Side-chain changes in a minibinder against the loader and inhibitor of replicative helicase

The starting design is a helical minibinder of 63 residues that lays its second and third helices against a mostly helical site near the N-terminus of its target, the loader and inhibitor of replicative helicase. All structures here are predicted, and every binding outcome is computed from them rather than measured.

Target sequence: MNKKEMSQILMQIYALYPNSFPIQPETLPMMVEAWHRVLGKQDYEATLKQLDRYAAENKFPPAPADLYIKRHAAYESNILEQIKQWEREAVGKQC

Starting binder: SYEREMRLARRTAARHYPGEISEKDIELDMKMAVQFLVVRGLPNYTEEQFERWFLAVAKAALS

Backbone model:
Amino acid sequence: MNKKEMSQILMQIYALYPNSFPIQPETLPMMVEAWHRVLGKQDYEATLKQLDRYAAENKFPPAPADLYIKRHAAYESNILEQIKQWEREAVGKQC
Amino acid sequence: SYEREMRLARRTAARHYPGEISEKDIELDMKMAVQFLVVRGLPNYTEEQFERWFLAVAKAALS
């Protein structure tokens, strides 16, 4: 995700936990940079889904680690979708 | 009010980041600044409060 998307994630966390996750305009650039170092290689939509899952079960705001998606799980899912697409294209008949 | 916020955003971007922010990015940063203000409970924000949040969002994206 880019830094605009990282800012969106941080704003969503603040919207869910306004009293325990305060953001000031003066600190937002530093927060975005710090969180982006940890989560910046992750897909934005996947990270937003992880935030939704976390927020459904937790009363306290996440740390970056709570939104980190283990690479093997995300990679495995993408590989399966690619394999299915290739099978449809290579066979020429609908399965 | 959309037109007012866009005018403020263009003015602020031209003053602080001349030539560095595209029109599309100015609009996105303006919308995000307004969202931050609304979430903070400041629906009656001043021009100064808007400019502070717009600059924060813009700086975060440029750095």

Along the binder's second helix, Asp29 forms a salt bridge with target Lys4, and Met32 lies against target Lys4, Ser7 and Gln8. Binder Gln35 hydrogen-bonds to target Gln8 and touches Met11, while binder Phe36 rests on target Met11 and Leu28. Further on, binder Val39 meets target Tyr14 and Ala15, and binder Arg40 hydrogen-bonds to that tyrosine and to the backbone of target Ile23.

From the binder's third helix, Arg52 pairs with target Glu26, Trp53 covers target Ile23 through Pro25, and Ala56, Lys59 and Ala60 line up along target Pro25, Leu28, Pro29 and Val32. At the end of the chain, Ala61 and Ser63 reach target Lys4 and Lys3, respectively. Each mutant is compared with the reference, the best design so far, which at first is this one.

1. Changing binder Ala61 to Leu leaves the predicted hold on the target looser than that of the reference. Alanine touches target Lys4, and leucine extends to Lys3 as well, but the salt bridge from binder Asp29 to Lys4 disappears. The added nonpolar contact probably does not repay the loss of that charge pair.

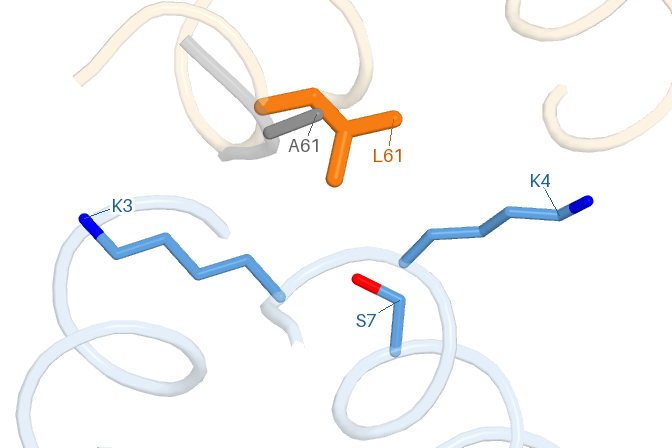
Binder Ala61 to Leu, with the old side chain in gray, the new one in orange, and target Lys3, Lys4 and Ser7 in blue. Dashes in these pictures mark polar contacts in a single prediction; only those that persist from model to model count as bonds in the text.

2. For modelled binding, changing binder Asp29 to Tyr together with Ala56 to Leu is very harmful. The mutant has no reliable placement on the target, so its contacts cannot be read. Tyrosine removes the charge that pairs with target Lys4, and leucine adds bulk where alanine sits against target Pro25 and Leu28. Either change, or both, could be responsible.

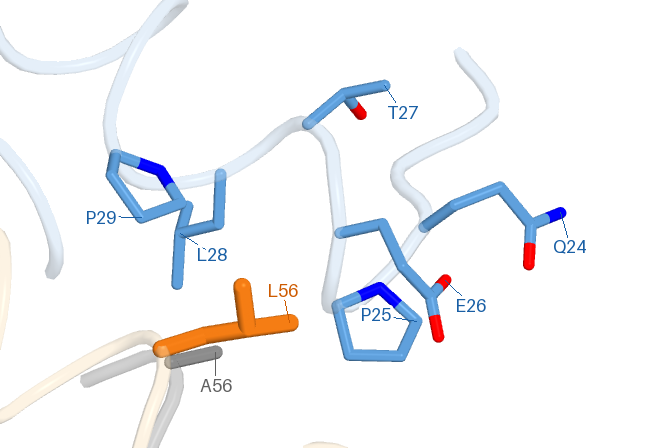
Binder Ala56 to Leu beside target residues Gln24 through Pro29, with the mutant laid onto the reference pose.

3. Introduced into the binder, Gln35 to Tyr gives a predicted affinity that is severely compromised. Glutamine hydrogen-bonds to target Gln8 and lies on Met11, whereas with tyrosine no convincing complex emerges. A rigid aromatic ring may need more room than this face of the target helix allows.

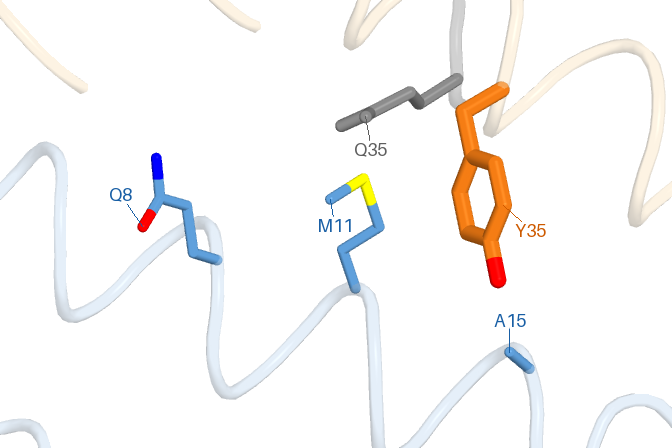
Binder Gln35 to Tyr, with target Gln8, Met11 and Ala15.

4. Consider binder Phe36 to Tyr, which is expected to worsen binding greatly. The ring keeps target Met11 and Leu28, adds Tyr14 and Ile23, and hydrogen-bonds to the backbone of Ser7. Meanwhile binder Met32 loses target Lys4, and binder Gln35 loses its hydrogen bond to target Gln8. Burying a hydroxyl in a largely nonpolar patch may cost more than the new bond returns.

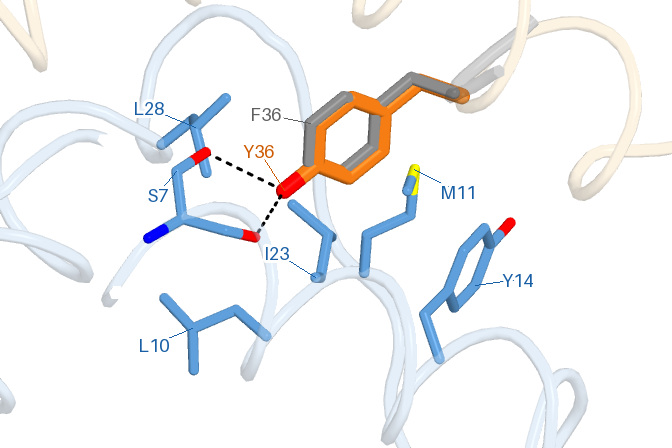
Binder Phe36 to Tyr among target Ser7, Leu10, Met11, Tyr14, Ile23 and Leu28.

5. Changing binder Trp53 to Phe leaves the computed hold on the target far looser. Tryptophan spans target Ile23 and Gln24, in a loop, and Pro25, at the start of a helix. With phenylalanine the binding position becomes uncertain, which suggests that a smaller aromatic ring cannot replace the broad indole here.

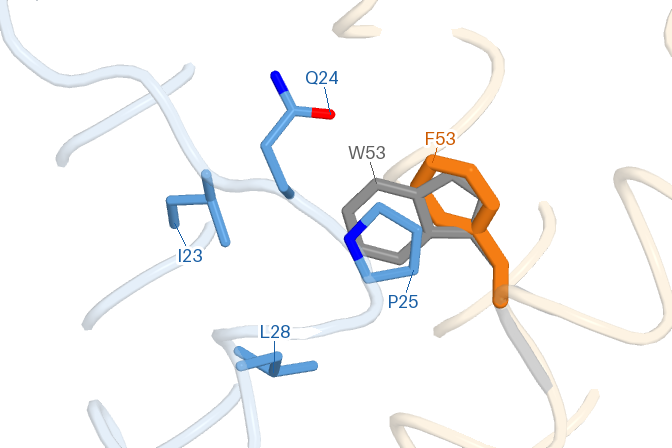
Binder Trp53 to Phe, overlaid on the reference pose, with target Ile23, Gln24, Pro25 and Leu28.

6. For predicted binding, the binder changes Phe36 to Gln and Arg40 to Asn are jointly very damaging. No dependable arrangement of the complex is found. Glutamine puts a polar amide where a ring meets target Met11 and Leu28, and asparagine has less reach than arginine toward target Tyr14 and Ile23. Loss of the nonpolar contact is a plausible cause, but the pair does not separate the effects.

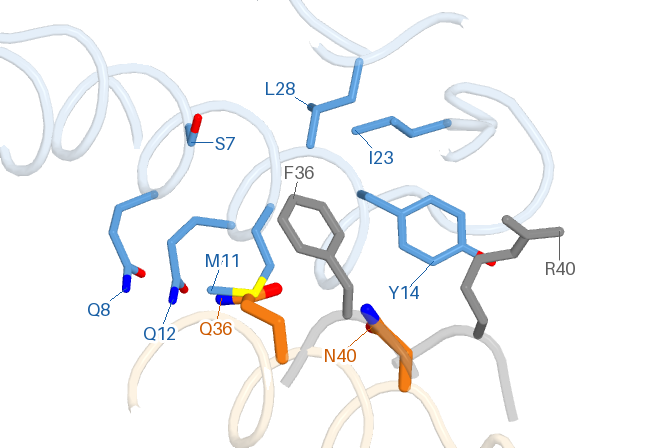
Binder Phe36 to Gln and Arg40 to Asn, overlaid on the reference pose, with target residues including Met11, Tyr14, Ile23 and Leu28.

7. Placed in the binder, Ala61 to Tyr gives a much lower expected affinity. The alanine rests against target Lys4, but the tyrosine mutant cannot be positioned with confidence. With leucine unfavorable and tyrosine more so, the end of the third helix appears to have little room for bulk.

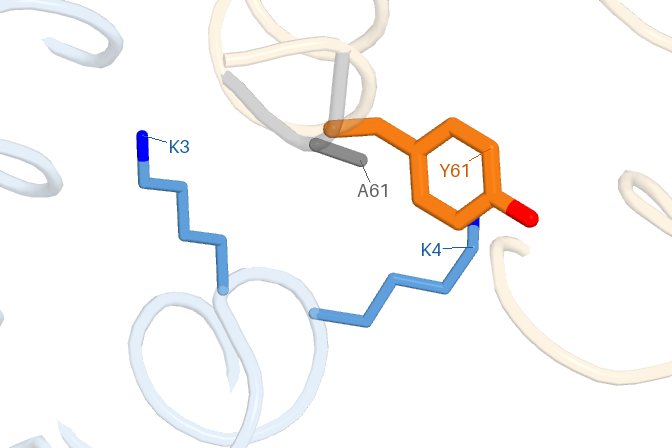
Binder Ala61 to Tyr, laid onto the reference pose, beside target Lys3 and Lys4.

8. Take binder Arg52 to Glu, which tends to leave modelled binding about where it is. Contact with target Pro25 persists, but the salt bridge to target Glu26 gives way to a close approach of like charges. Elsewhere, binder Phe36 picks up target Ile23. The salt bridge seems to contribute little, perhaps because water screens it. The reference keeps Arg52.

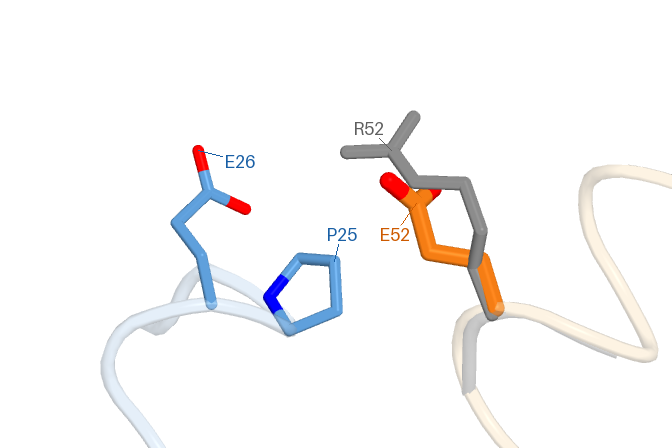
Binder Arg52 to Glu, with target Pro25 and Glu26.

9. Changing binder Met32 to Tyr makes the predicted grip much weaker than that of the reference. Tyrosine still meets target Lys4 and Gln8 but no longer lies against Ser7. A flat ring may follow this helical surface less well than an aliphatic chain, although so modest a shift in contacts does not fully explain the size of the drop.

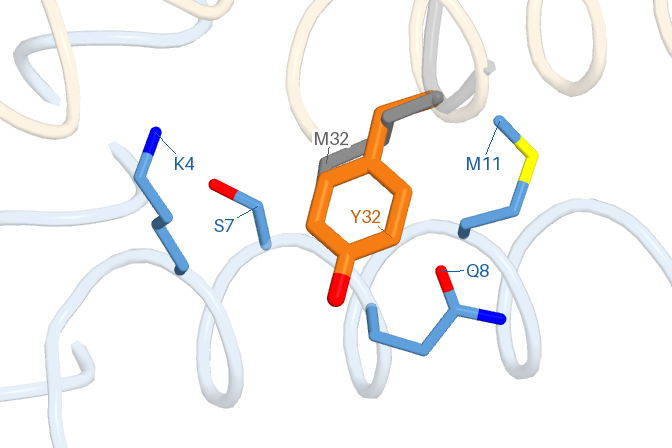
Binder Met32 to Tyr, with target Lys4, Ser7, Gln8 and Met11.

10. For computed binding, changing binder Asp25 to Gln is harmful. The aspartate, on the second helix, only grazes target Lys4, whereas glutamine forms a hydrogen bond to it. Opposite charges attract without close contact, so a negative charge near this lysine may be worth more than a neutral hydrogen bond.

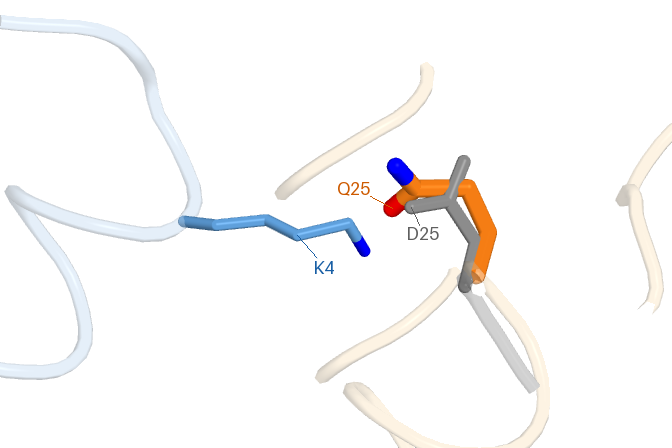
Binder Asp25 to Gln beside target Lys4.

11. Introduced together into the binder, Gln35 to Ile and Ser63 to Asp give a sharply reduced predicted affinity. Isoleucine keeps target Met11 but cannot hydrogen-bond to Gln8, and the binder's last residue loses its backbone hydrogen bond to target Lys3. Binder Met32 trades target Lys4 for Met11, binder Phe36 gains target Tyr14, and binder Arg40 releases the backbone of target Ile23. The interface seems to shift, and neither change can be blamed alone.

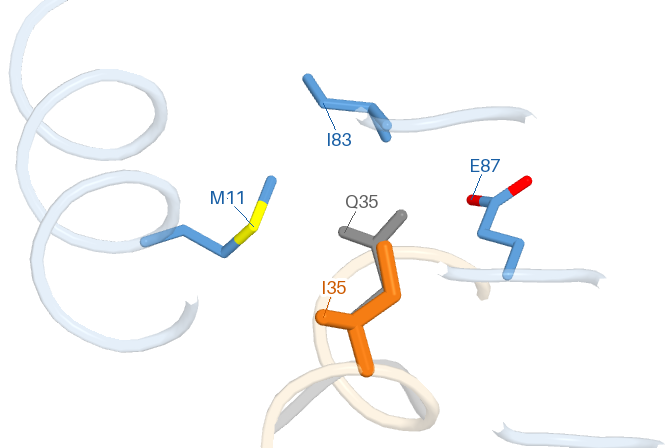
Binder Gln35 to Ile, with the old binder laid onto the new pose and target Met11, Ile83 and Glu87 drawn.

12. Consider binder Gln35 to Gly, which is predicted to improve binding. Glycine gives up the hydrogen bond to target Gln8 and scarcely reaches Met11. Binder Phe36 gains target Ile23, while binder Met32 loses target Lys4. Since the tyrosine and isoleucine mutants fare badly, one reading is that the helices settle together better with no side chain here. This mutant becomes the reference.

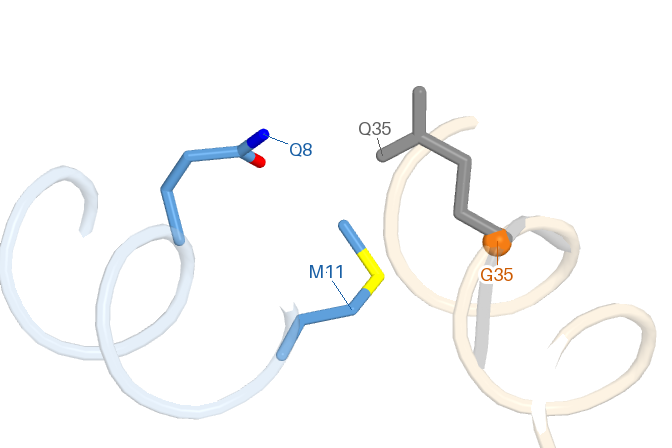
Binder Gln35 to Gly, with target Gln8 and Met11.

13. Changing binder Arg40 to Tyr leaves the modelled hold looser than that of the Gly35 reference. In that reference, arginine lies against target Tyr14 and hydrogen-bonds to the backbone of Ile23. Tyrosine keeps the Tyr14 contact but bonds to target Gln24 instead. Its stiff ring may be harder to accommodate beside the loop than the flexible arginine.

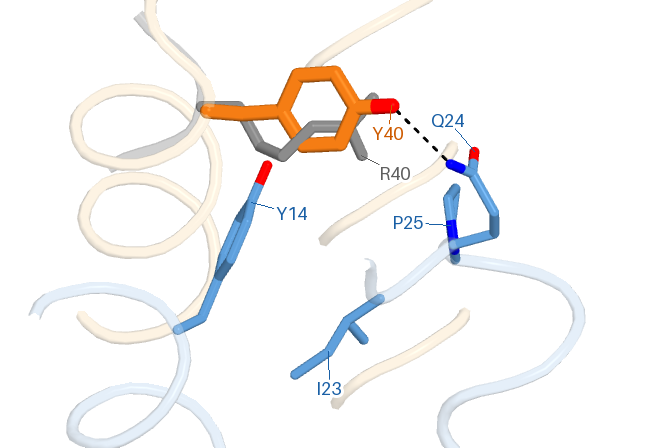
Binder Arg40 to Tyr, with target Tyr14, Ile23, Gln24 and Pro25.

14. For expected binding, changing binder Trp53 to Met is highly detrimental. In the reference, tryptophan covers target Ile23, Gln24, Pro25 and Leu28, while the methionine mutant yields no trustworthy complex. As with phenylalanine, hydrophobic character alone seems insufficient, pointing to the size and shape of the indole.

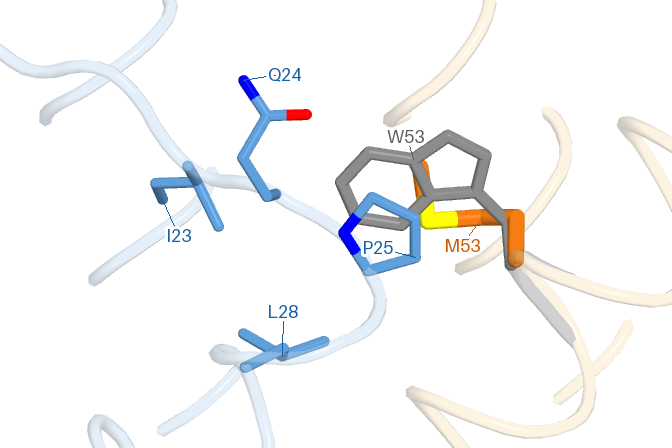
Binder Trp53 to Met, overlaid on the reference pose, with target Ile23, Gln24, Pro25 and Leu28.

15. Introduced into the binder, Arg40 to Ala gives an improved computed affinity. Alanine still touches target Tyr14, though the hydrogen bond to the Ile23 backbone is gone. Binder Met32 regains target Lys4, and binder Phe36 now reaches target Tyr14. A small side chain may let its neighbors fit more closely than arginine or tyrosine does. Ala40 joins Gly35 in the reference.

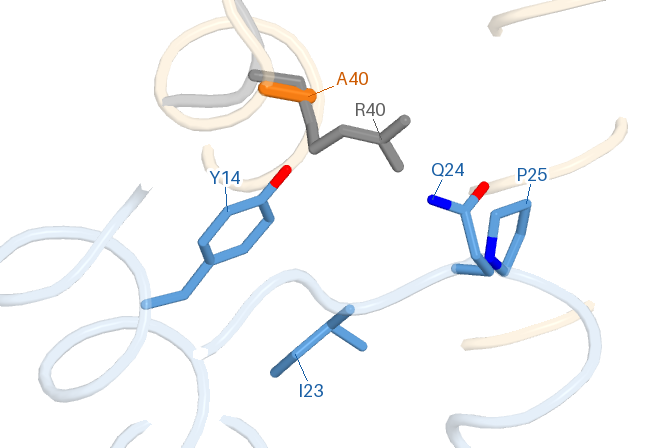
Binder Arg40 to Ala, with target Tyr14, Ile23, Gln24 and Pro25.

16. Take binder Glu5 to Ala with Met32 to Leu, a pair that is predicted to strengthen binding. Position 5, on the first helix, makes no lasting contact with the target in either form. Methionine meets target Lys4 and Ser7, and leucine extends this to Gln8 and Met11. Binder Leu28 also gains target Lys4, and binder Phe36 gains target Ser7. The contacts suggest a better fit for leucine, but its effect is not isolated from that of Ala5. Both changes are kept.

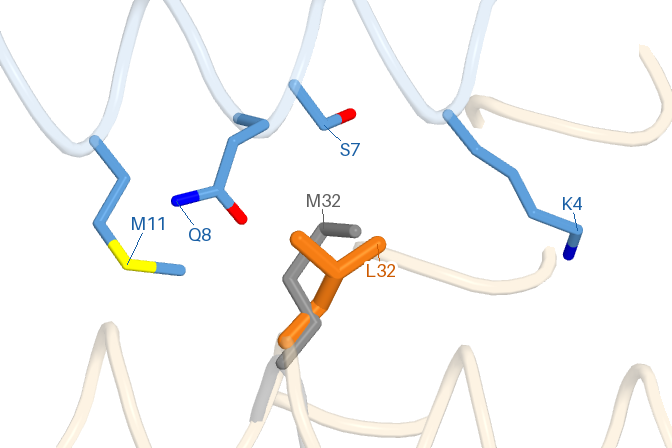
Binder Met32 to Leu, with target Lys4, Ser7, Gln8 and Met11.

The best design of the series carries Glu5 to Ala, Met32 to Leu, Gln35 to Gly and Arg40 to Ala. Its predicted binding is far better than that of the start, and its interface is modelled with confidence.

Final binder: SYERAMRLARRTAARHYPGEISEKDIELDMKLAVGFLVVAGLPNYTEEQFERWFLAVAKAALS

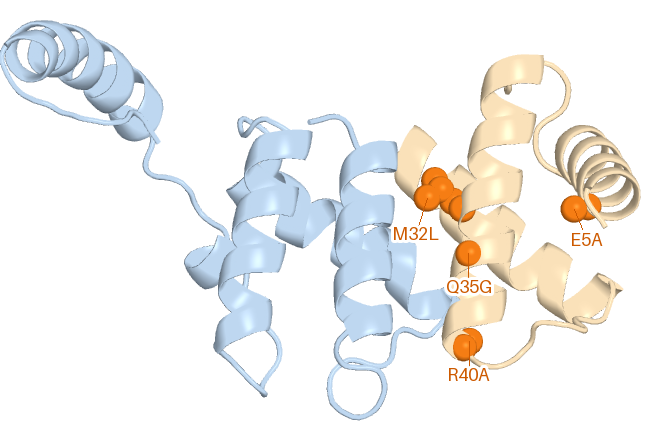
The whole final complex, with the target in pale blue, the binder in pale orange and the side chains that differ from the start as orange spheres.

Against this target, the predictions favor an interface built on binder Phe36 and Trp53. Position 36 suits a ring without a hydroxyl, set among target Met11, Ile23 and Leu28, and position 53 suits a full indole over target Ile23 through Pro25. An aliphatic side chain at binder position 32, leucine in the best design, follows the target helix from Lys4 to Met11. Negative charge near target Lys4, supplied by binder Asp25 and Asp29, appears worth keeping, whereas the charge facing target Glu26 matters little.

Around these contacts the predictions favor small binder residues: glycine at 35, alanine at 40 and 61 and, on the weaker evidence of a paired change, alanine at 56. They disfavor bulk at those positions, tyrosine at 32, polar groups at 36 and smaller substitutes for Trp53. An added hydrogen bond is a poor guide on this surface, where close fit appears to count for more.